The target is the ribosome maturation factor RimM from Pseudomonadota.

Target sequence: MAERGQSSSAEGGASSQLVVVGRILGVHGVKGWVKVYSYTDPMVNLQQYQPWHLKQGALNSGGSSAAGTWKPVKVTGFRPQGKGLIAQLEGVSDREAAAALVGQDIGVPADLLPQSGQGEYYWRDLIGLRVKHVNGMDLGSVTRMVETGANDVVVVRGDRNSLDRRERLIPWLPEDVITAISLEDGEMTVDWDPDF

Starting nanobody, numbered sequentially along the chain: QVQLVESGGGLVQAGGSLRLSCAASGSTLSDLILGWYRQAPGKERELVAAIIGPGGITYYADSVKGRFTISRDNAKNTVYLQMNSLKPEDTAVYYCAAFESSTLRLYWGQGTQVTVSS

A model of the two together, with the target as the first chain:
């Protein structure tokens, strides 16, 4: 099943503008480096979205976010290692300190992320989302994505529970047309003329 | 601003063919999401076919797959809908429509009548 925490919007911890873009997976070596998982595409883009904030996530990916507090951290080292990524954080200089961070989410301010949505979502995770118009109308569900490079499109098909049974081609234009996505709630919100 | 002008509609016997044309001005076709829609009397307007982006990726409604072909000629700034094996249920007013992502604007043509007699 789909992993929670990948590509999802921030849960609104201490700052409603922070977005989870990665997670600390483990310890690397004895000098405080940590292994990180990046939800960005390409994965190394995690490095450029700073400052990082850390928050104790739910004990595993299936839990809900608790009332944790985001704490800013300074990245002092970052590089690929094998097929993964490792990072060094200010103030984290030994294995014991690094181990205390394992399982924490990495969040960044939402306004640092590309508006095109590259690196935020895997398109396969969008299939099946319920599509709601900003005015509350239900337009059906996402059946596929059409990647053209310049004018990417979401195909949305209505059903018996939506406004009608029409298929619609809705431009993939984050913020302008696609106003919100919640993988956790299974919804996509659009500002789009339902007659088109 | 984009302007769309349809032509090619008419009366045709079932099993016959028609080719609709949509001449666009005011923008380059490859910058638009272009589609053909139709509306039969008493029914809602429905998407029939679309052609998207510089690569010209096509989409067809299930009811027309294998019978209709959308294409474009970028040099003439024109989109075509070749309609083969026409059935009486294809009778409708056919509209050309476009979305221009740079301006977030939708444009509709005035429509052209297609009537398929049995």
């Amino acid at each position: 099943m789909a992993e929670r925490g990948q590509s999802s919007s921030a849960e609104g911890g201490a700052s409603s503008q922070l977005v989870v873009v990665g997670r600390i997976l483990g310890v690397h070596g004895v000098k405080g480096w940590v292994k990180v998982y990046s939800y960005t595409d390409p994965m190394v883009n995690l490095q450029q979205y700073q400052p990082w904030h850390l928050k104790q996530g739910a004990l595993n990916s299936g839990g809900s976010s608790a009332a944790g507090t985001w704490k800013p951290v300074k990245v002092t080292g970052f590089r690929p290692q094998g097929k993964g990524l490792i990072a060094q954080l200010e103030g984290v200089s030994d294995r014991e300190a690094a181990a205390a961070l394992v399982g924490q989410d990495i969040g960044v301010p939402a306004d640092l992320l590309p508006q095109s949505g590259q690196g935020e979502y895997y398109w396969r995770d969008l299939i099946g989302l319920r599509v709601k118009h900003v005015n509350g109308m239900d337009l059906g569900s996402v059946t596929r994505m059409v990647e053209t490079g310049a004018n990417d499109v979401v195909v949305v098909r209505g059903d018996r529970n939506s406004l009608d049974r029409r298929e619609r081609l809705i431009p993939w234009l984050p913020e302008d047309v696609i106003t919100a996505i919640s993988l956790e709630d299974g919804e996509m919100t659009v500002d789009w003329d339902p007659d088109f | 601003q984009v302007q769309l002008v349809e032509s090619g509609g008419g009366l045709v016997q079932a099993g016959g063919s028609l080719r609709l044309s949509c001449a666009a001005s005011g923008s380059t076709l490859s910058d638009l999401i272009l589609g053909w829609y139709r509306q039969a009397p008493g029914k809602e307007r429905e998407l029939v076919a679309a052609i998207i982006g510089p690569g010209g990726i096509t989409y067809y409604a299930d009811s027309v797959k294998g019978r209709f072909t959308i294409s474009r000629d970028n040099a003439k700034n024109t989109v075509y809908l070749q309609m083969n094996s026409l059935k009486p249920e294809d009778t409708a007013v056919y509209y050309c429509a476009a979305f221009e992502s740079s301006t977030l604007r939708l444009y509709w043509g005035q429509g052209t009548q297609v009537t398929v007699s049995s």

All structures and binding outcomes described here come from computation, and none has been measured.

## Step 1: Tyr59Ser

The starting design serves as the first incumbent, the design against which a variant is compared. Its CDR2 residue Tyr59 lies against target Arg144, Glu167 and Leu169 and hydrogen-bonds to Glu167. Tyr59Ser is predicted to impair binding and is dropped. Serine retains a hydrogen bond to Glu167 but none of the packing, which suggests that the bond cannot make up for the lost bulk.

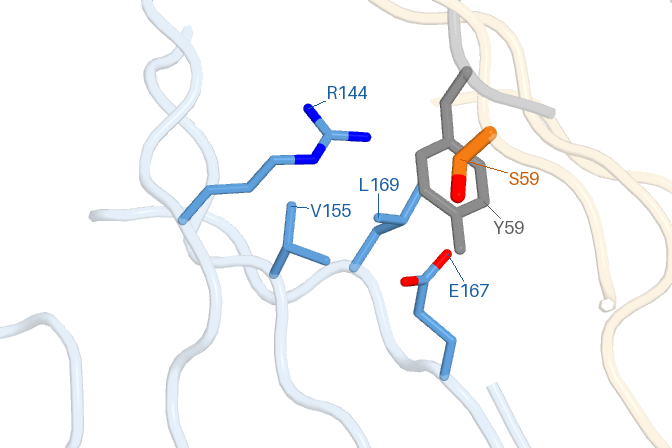
Tyr59Ser beside target Arg144, Val155, Glu167 and Leu169, with the old side chain in gray, the new in orange and target residues in blue. Each close-up shows one of several predicted models, with close polar atoms joined by dashes; some don't hold up in repeat predictions, and the text doesn't count them.

## Step 2: Arg105Lys

Arg105Lys changes a CDR3 residue that has no persistent contact with RimM. The variant ranks about level with the incumbent, which stays. Lysine also makes no lasting contact and preserves the positive charge, so the interface probably registers little difference.

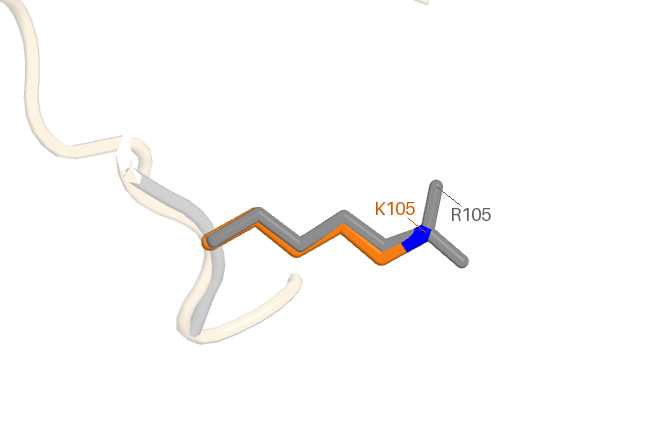
Arg105Lys, with no target residue near enough to be drawn.

## Step 3: Tyr59Gly

Tyr59Gly removes the whole side chain that meets target Arg144, Glu167 and Leu169. It scores below the incumbent and is discarded. The variant cannot be placed on the target with confidence, so no new contacts can be described. Glycine offers neither packing nor a side-chain hydrogen bond, and the outcome is consistent with a need for some bulk here.

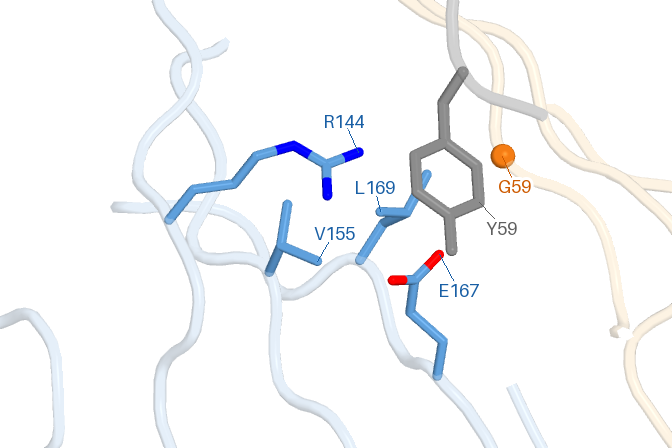
Tyr59Gly with target Arg144, Val155, Glu167 and Leu169.

## Step 4: Gly55Glu, Leu104Lys and Leu106Ile

This step combines Gly55Glu in CDR2 with Leu104Lys and Leu106Ile in CDR3. Gly55 has no regular target contact, Leu104 rests against target Asp176, and Leu106 meets target Trp192, Asp193 and Phe196. Together the substitutions are predicted to improve binding greatly, and all three pass into a new incumbent.

Glu55 reaches target Thr148 and hydrogen-bonds to the backbone of Gly149. Lys104 adds a salt bridge to Asp176, a more natural partner for an amine than for leucine. Ile106 keeps the two aromatic contacts, while binder Leu32 and Ile33 gain packing against target Val153. The new polar interactions are plausible contributors, but no single substitution can be credited.

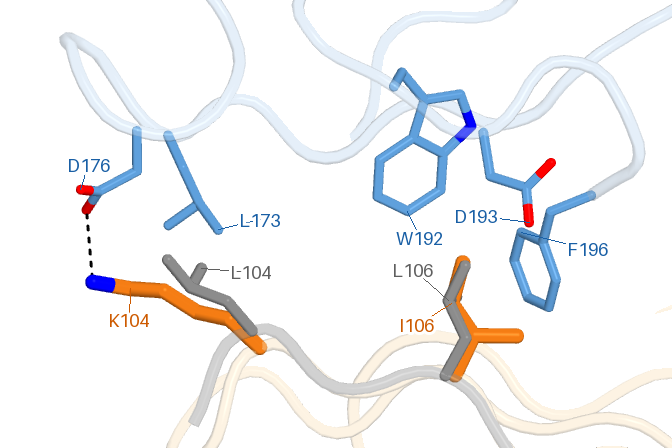
Leu106Ile and Leu104Lys with target Leu173, Asp176, Trp192, Asp193 and Phe196.

## Step 5: Ser101Pro

In the incumbent, Ser101 of CDR3 only grazes target Asn151. Ser101Pro is computed to be strongly unfavorable and is rejected. Proline makes similarly marginal contact, while binder Leu32 loses target Asn151 and Val153. Proline restricts the backbone and lacks both an amide hydrogen and a hydroxyl, so it may distort the loop or remove its chance of bonding to Asn151.

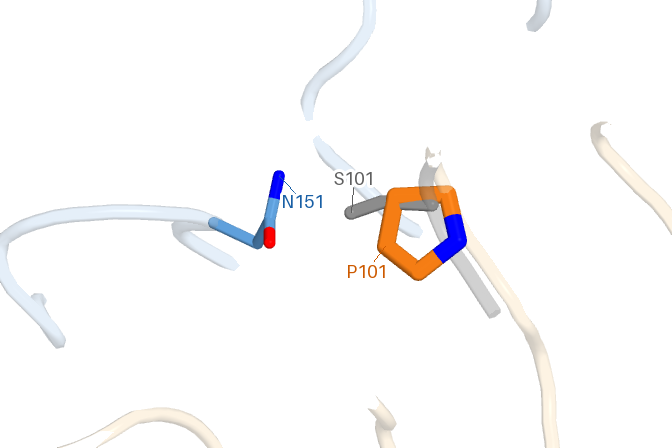
Ser101Pro next to target Asn151.

## Step 6: Thr103Ser

Thr103Ser removes a methyl group from a CDR3 residue with no sustained target contact. The variant ranks lower, leaving the incumbent in place. Serine likewise stays clear of RimM, although binder Leu32 again loses target Asn151 and Val153. Contacts at position 103 do not explain the result, and an effect on loop shape is only a possibility.

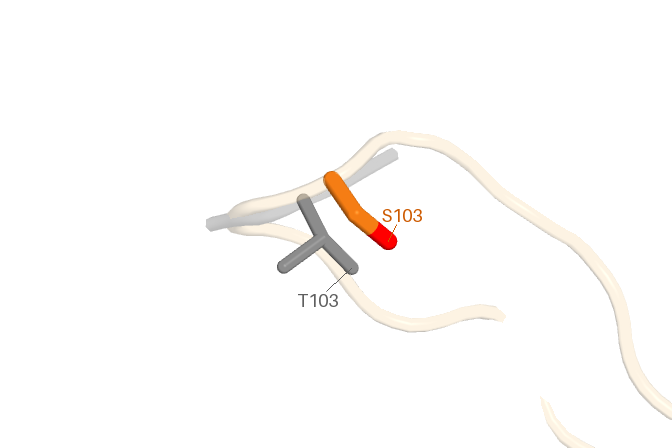
Thr103Ser, with no target residue within drawing range.

## Step 7: Ala97Ile

Ala97, at the base of CDR3, sits against target Phe196. The Ala97Ile variant scores far below the incumbent and is set aside. Isoleucine still touches Phe196, but binder Leu32 loses contacts and Ile33 shifts from target Leu169 toward Asn151 and Pro171. Several binder side chains already surround the Phe196 ring, so a larger, branched residue probably crowds the site.

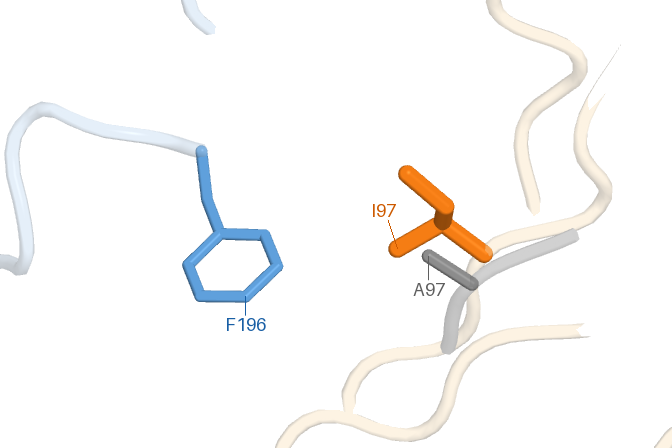
Ala97Ile against target Phe196.

## Step 8: Ile52Val, Tyr59Arg and Ser101Ala

Ile52Val, Tyr59Arg and Ser101Ala are made together. Ile52 covers target Val146, Val153 and Leu169, Tyr59 contacts Arg144 and bonds to Glu167, and Ser101 brushes Asn151. The set is predicted to be very harmful and is not kept.

Val52 touches only target Thr148, giving up the hydrophobic patch. Arg59 forms a salt bridge with target Glu167 and meets Val155 and Leu169, but it also brings positive charge close to Arg144. Ala101 remains marginal. Lost packing and charge repulsion could both contribute, and their shares cannot be separated.

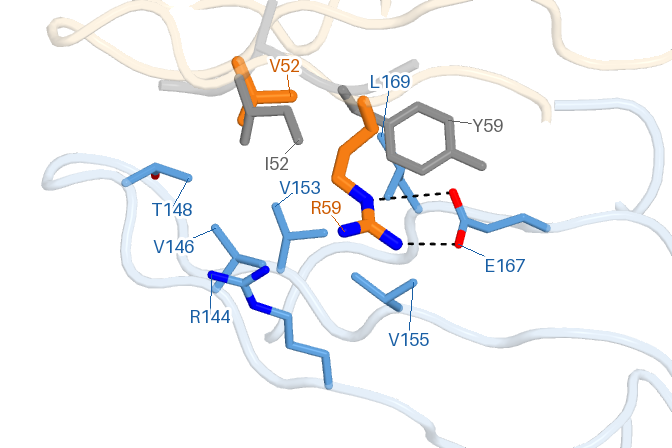
Tyr59Arg and Ile52Val with target Arg144, Val146, Thr148, Val153, Val155, Glu167 and Leu169.

## Step 9: Pro54Ser, Glu55Thr and Ile57His

Pro54Ser, Glu55Thr and Ile57His all alter CDR2. Pro54 touches target Ala150, Glu55 meets Thr148 and bonds to the Gly149 backbone, and Ile57 contacts Val146 and Thr148. The variant ranks far lower, and the incumbent stands.

Ser54 gains a hydrogen bond to target Asn151 but leaves Ala150. Thr55 and His57 each retain only Thr148. One new hydrogen bond apparently fails to offset the lost backbone bond and nonpolar contacts, though the cost belongs to the group as a whole.

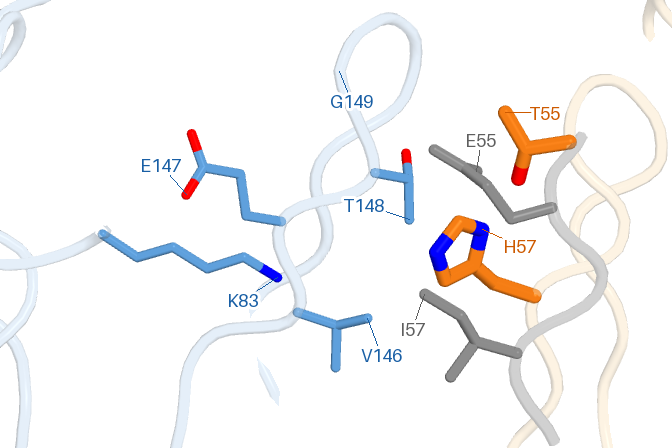
Ile57His and Glu55Thr with target Lys83, Val146, Glu147, Thr148 and Gly149.

## Step 10: Asp31Met

Asp31 lies in CDR1 and has no stable contact with the target. Asp31Met is computed to be favorable, and the variant becomes the incumbent. Methionine makes no stable contact either, but binder Ser101 now hydrogen-bonds to target Asn151. The benefit appears indirect. Removing a negative charge may suit this acidic target surface, or the loops may settle differently, but the contacts establish neither explanation.

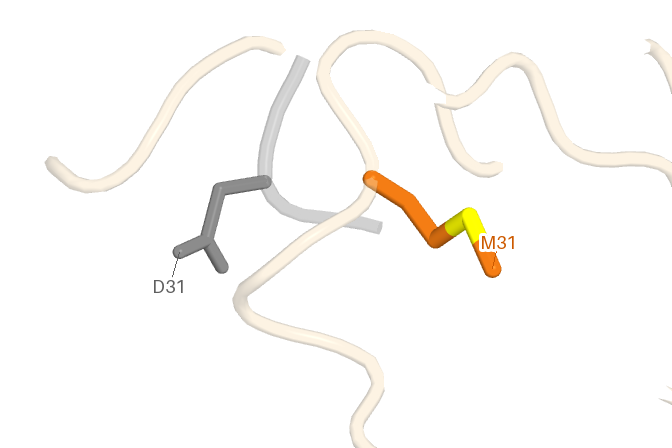
Asp31Met, with no target residue close enough to show.

## Step 11: Ile33Tyr

Ile33Tyr enlarges a CDR1 residue that nestles among target Val153, Leu169 and Phe196. It is predicted to impair binding severely and is abandoned. Tyrosine bonds to the backbone of target Asn151 and contacts Asn151, Val153 and Pro171, but no longer meets Leu169 or Phe196. Binder Ile52 also loses target Val146 and Leu169. The long, polar-tipped ring probably disrupts a hydrophobic cluster that a compact aliphatic residue fits well.

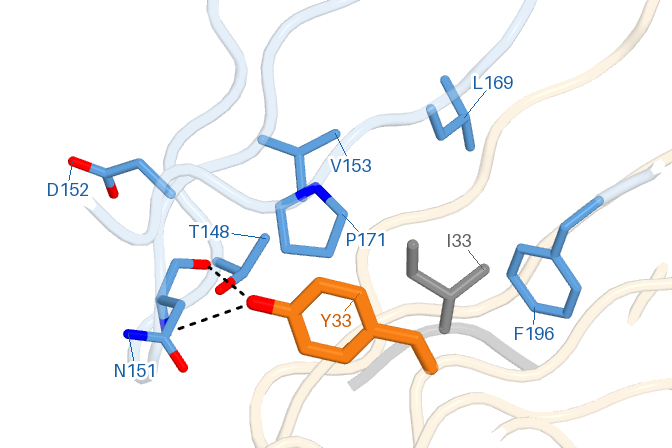
Ile33Tyr among target Thr148, Asn151, Asp152, Val153, Leu169, Pro171 and Phe196.

## Step 12: Pro54Val, Tyr59Phe and Ala98Ser

The substitutions are Pro54Val, Tyr59Phe and Ala98Ser. Pro54 rests on target Ala150, Tyr59 now touches Leu169 while bonding to Glu167, and Ala98 has only slight contact with Phe196. The combination is predicted to be harmless but no better, so the incumbent is retained.

Val54 has no consistent contact, and Ser98 remains peripheral. Phe59 lies against target Glu167 and Leu169 without the hydrogen bond. Unless opposing effects cancel, both the tyrosine hydroxyl and the Ala150 contact seem dispensable.

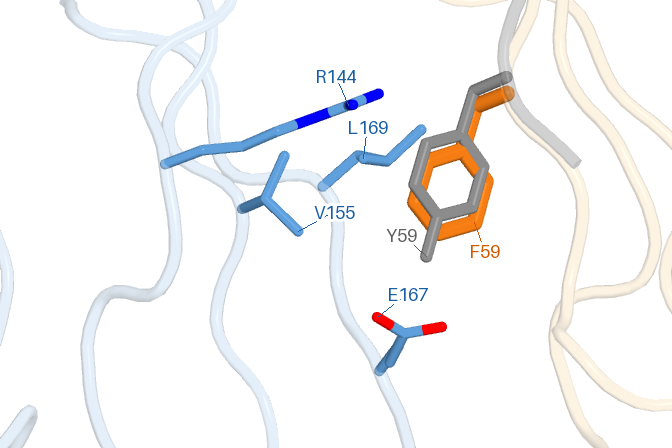
Tyr59Phe with target Arg144, Val155, Glu167 and Leu169.

## Step 13: Ala98Val, Phe99Val and Ile106Tyr

Ala98Val, Phe99Val and Ile106Tyr fall within CDR3. Ala98 skims target Phe196, Phe99 spans Pro171, Leu173, Trp192 and Phe196, and Ile106 meets Trp192 and Phe196. The variant scores below the incumbent and is not adopted.

Val98 stays marginal, and Val99 no longer reaches target Pro171 or Leu173. Tyr106 keeps its aromatic neighbors and adds a hydrogen bond to target Asp193, while binder Ser102 and Lys104 also gain hydrogen bonds. These additions may be insufficient to repay the lost hydrophobic coverage, although position 99 is not tested alone.

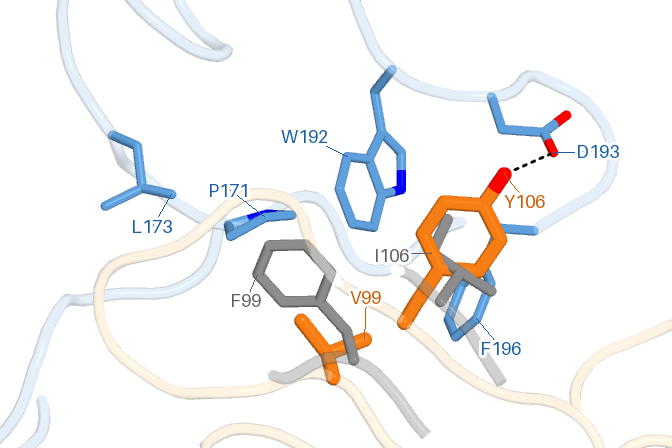
Phe99Val and Ile106Tyr with target Pro171, Leu173, Trp192, Asp193 and Phe196.

## Step 14: Leu32Met

Leu32 in CDR1 contacts target Asn151, Val153 and Pro171. With Leu32Met, predicted binding is essentially unchanged, and leucine stays. Methionine holds Asn151 and Pro171 but loses Val153. Binder Ser101 loses its hydrogen bond, while Ile33, Ile52 and Tyr59 pick up packing. A flexible hydrophobic residue of similar size seems to be accommodated through small rearrangements.

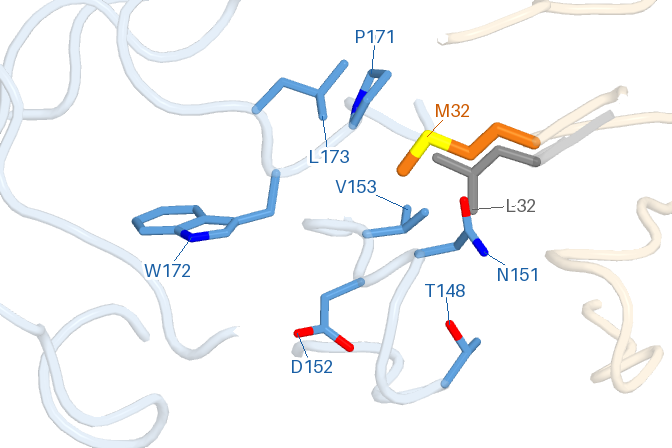
Leu32Met with target Thr148, Asn151, Asp152, Val153, Pro171, Trp172 and Leu173.

## Step 15: Gly53Pro, Tyr59Phe and Phe99Leu

This variant carries Gly53Pro, Tyr59Phe and Phe99Leu. Gly53 hardly reaches target Thr148, Tyr59 engages Glu167 and Leu169, and Phe99 covers Pro171, Leu173, Trp192 and Phe196. The three are computed to be highly unfavorable together and are discarded.

Pro53 makes a backbone hydrogen bond with target Thr148, and Phe59 meets Val155, Glu167 and Leu169. Leu99 loses Leu173 and Phe196, and binder Leu32 loses all its target partners. Since Tyr59Phe was tolerated in step 12, suspicion falls mainly on a stiffened CDR2 backbone or the loss of the ring at position 99.

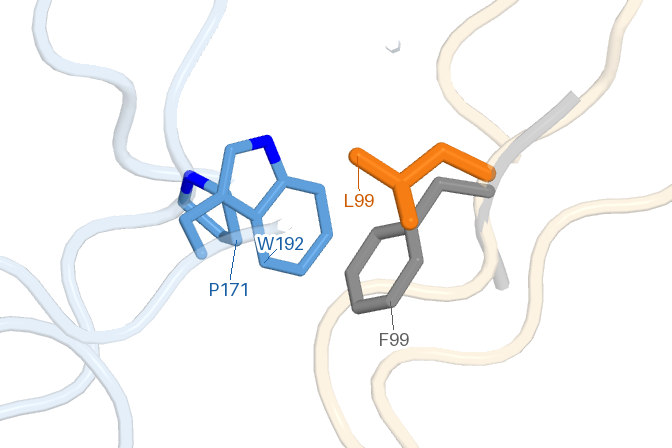
Phe99Leu with target Pro171 and Trp192, the old binder superimposed on the new pose.

## Step 16: Ala50Ile

Ala50 in CDR2 makes only glancing contact with target Leu169. Ala50Ile ranks far below the incumbent and is rejected. Isoleucine does pack against Leu169, but binder Ile33 loses target Val153. As at position 97, extra bulk probably displaces well-fitted neighbors instead of filling an empty space.

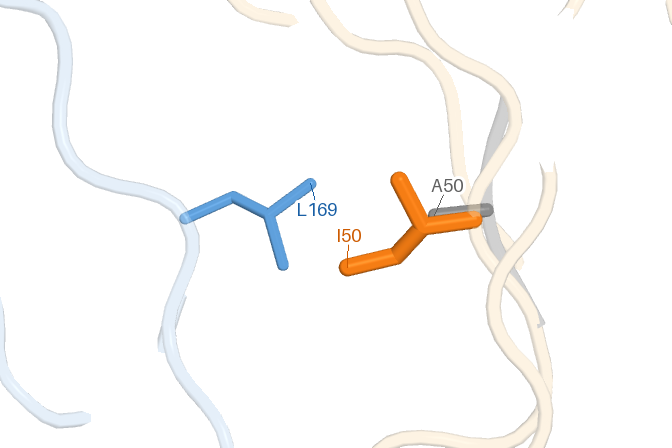
Ala50Ile with target Leu169, the old binder overlaid on the new pose.

## Step 17: Glu55Arg, Lys104Leu and Ile106Pro

Glu55Arg, Lys104Leu and Ile106Pro revisit the positions of step 4. In the present incumbent Glu55 only brushes target Glu147 and Thr148, Lys104 forms a salt bridge with Asp176, and Ile106 meets Trp192 and Phe196. The combination is predicted to be very harmful and is not carried forward.

Arg55 bonds to the backbone of target Glu147. Leu104 touches Asp176 without the salt bridge, and Pro106 loses Trp192 and may strain the end of CDR3. The result is consistent with a role for the charge pair and the aromatic contact but isolates neither.

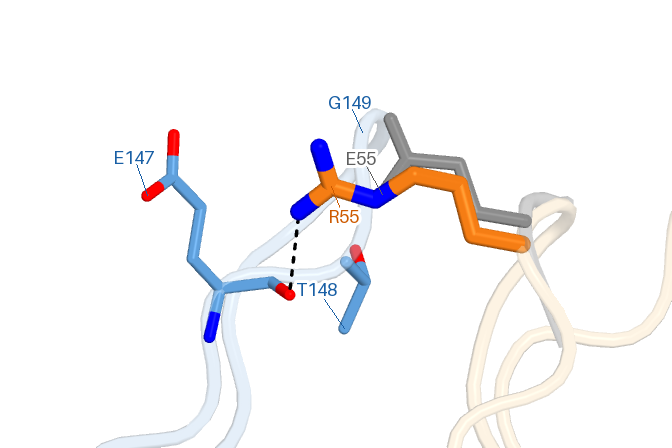
Glu55Arg near target Glu147, Thr148 and Gly149.

## Step 18: Tyr59Leu

Tyr59Leu replaces the residue that bonds to target Glu167 and touches Leu169. The variant scores above the incumbent and takes its place. Leucine gives up both contacts and instead packs against target Arg144. With serine and glycine unfavorable and phenylalanine tolerated in one combination, nonpolar bulk appears to matter more than the hydrogen bond. The contacts do not show why leucine outranks tyrosine.

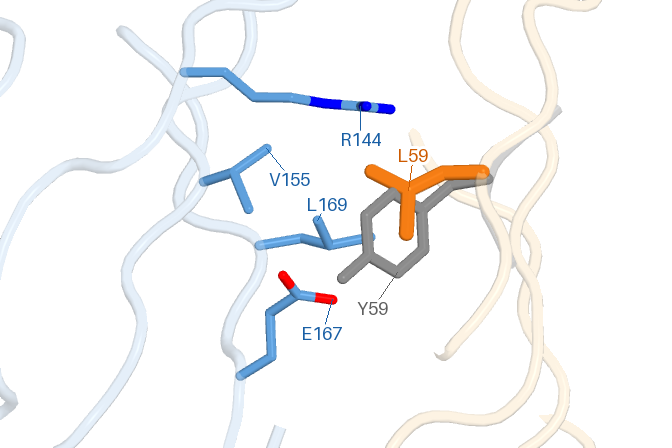
Tyr59Leu with target Arg144, Val155, Glu167 and Leu169.

## The resulting design

The best design overall carries Asp31Met, Gly55Glu, Tyr59Leu, Leu104Lys and Leu106Ile. It ranks far higher than the starting nanobody, and its interface is predicted with confidence.

Final sequence: QVQLVESGGGLVQAGGSLRLSCAASGSTLSMLILGWYRQAPGKERELVAAIIGPEGITLYADSVKGRFTISRDNAKNTVYLQMNSLKPEDTAVYYCAAFESSTKRIYWGQGTQVTVSS

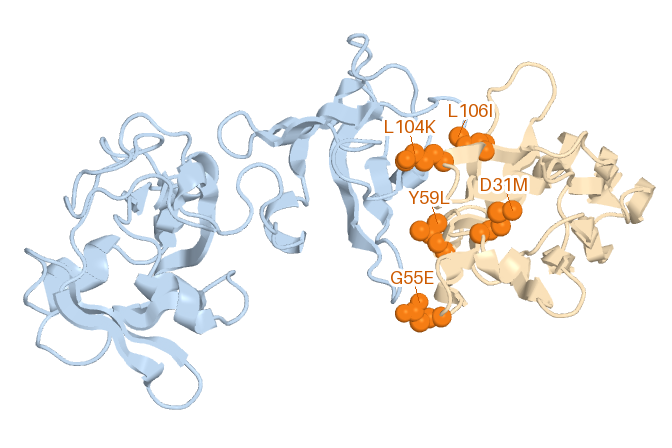
The final complex, with the target in pale blue, the binder in pale orange and side chains that differ from the start as orange spheres.

## What RimM asks of a binder

The predictions favor a closely fitted hydrophobic center. Target Phe196 is enclosed by binder Ile33, Tyr37, Ala97, Phe99, Ile106 and Trp108, with the ring of Phe99 extending to target Pro171, Leu173 and Trp192. Aliphatic residues at binder positions 32, 33, 47, 52 and 57 cover the adjoining patch of target Val146, Val153 and Leu169. Positions 50 and 97 do best as the small alanine. Position 59 favors a sizeable uncharged residue, with leucine the best of those tried.

Around this center, the favored design pairs binder Lys104 with target Asp176 and binder Asp62 with target Arg157. Binder Glu55 and Ser101 hydrogen-bond to the target loop at Gly149 and Asn151, and binder Arg45 makes a backbone bond with target Arg166. Away from direct contact, methionine is preferred to aspartate at binder position 31, and threonine to serine at 103.

The predictions argue against isoleucine at binder positions 50 and 97, tyrosine at 33, very small residues at 59 and proline at 101. Combined substitutions suggest, less firmly, avoiding smaller side chains at 52 and 99, proline at 53 and 106, and positive charge beside target Arg144. Variants that gain a hydrogen bond while giving up central hydrophobic packing repeatedly rank lower.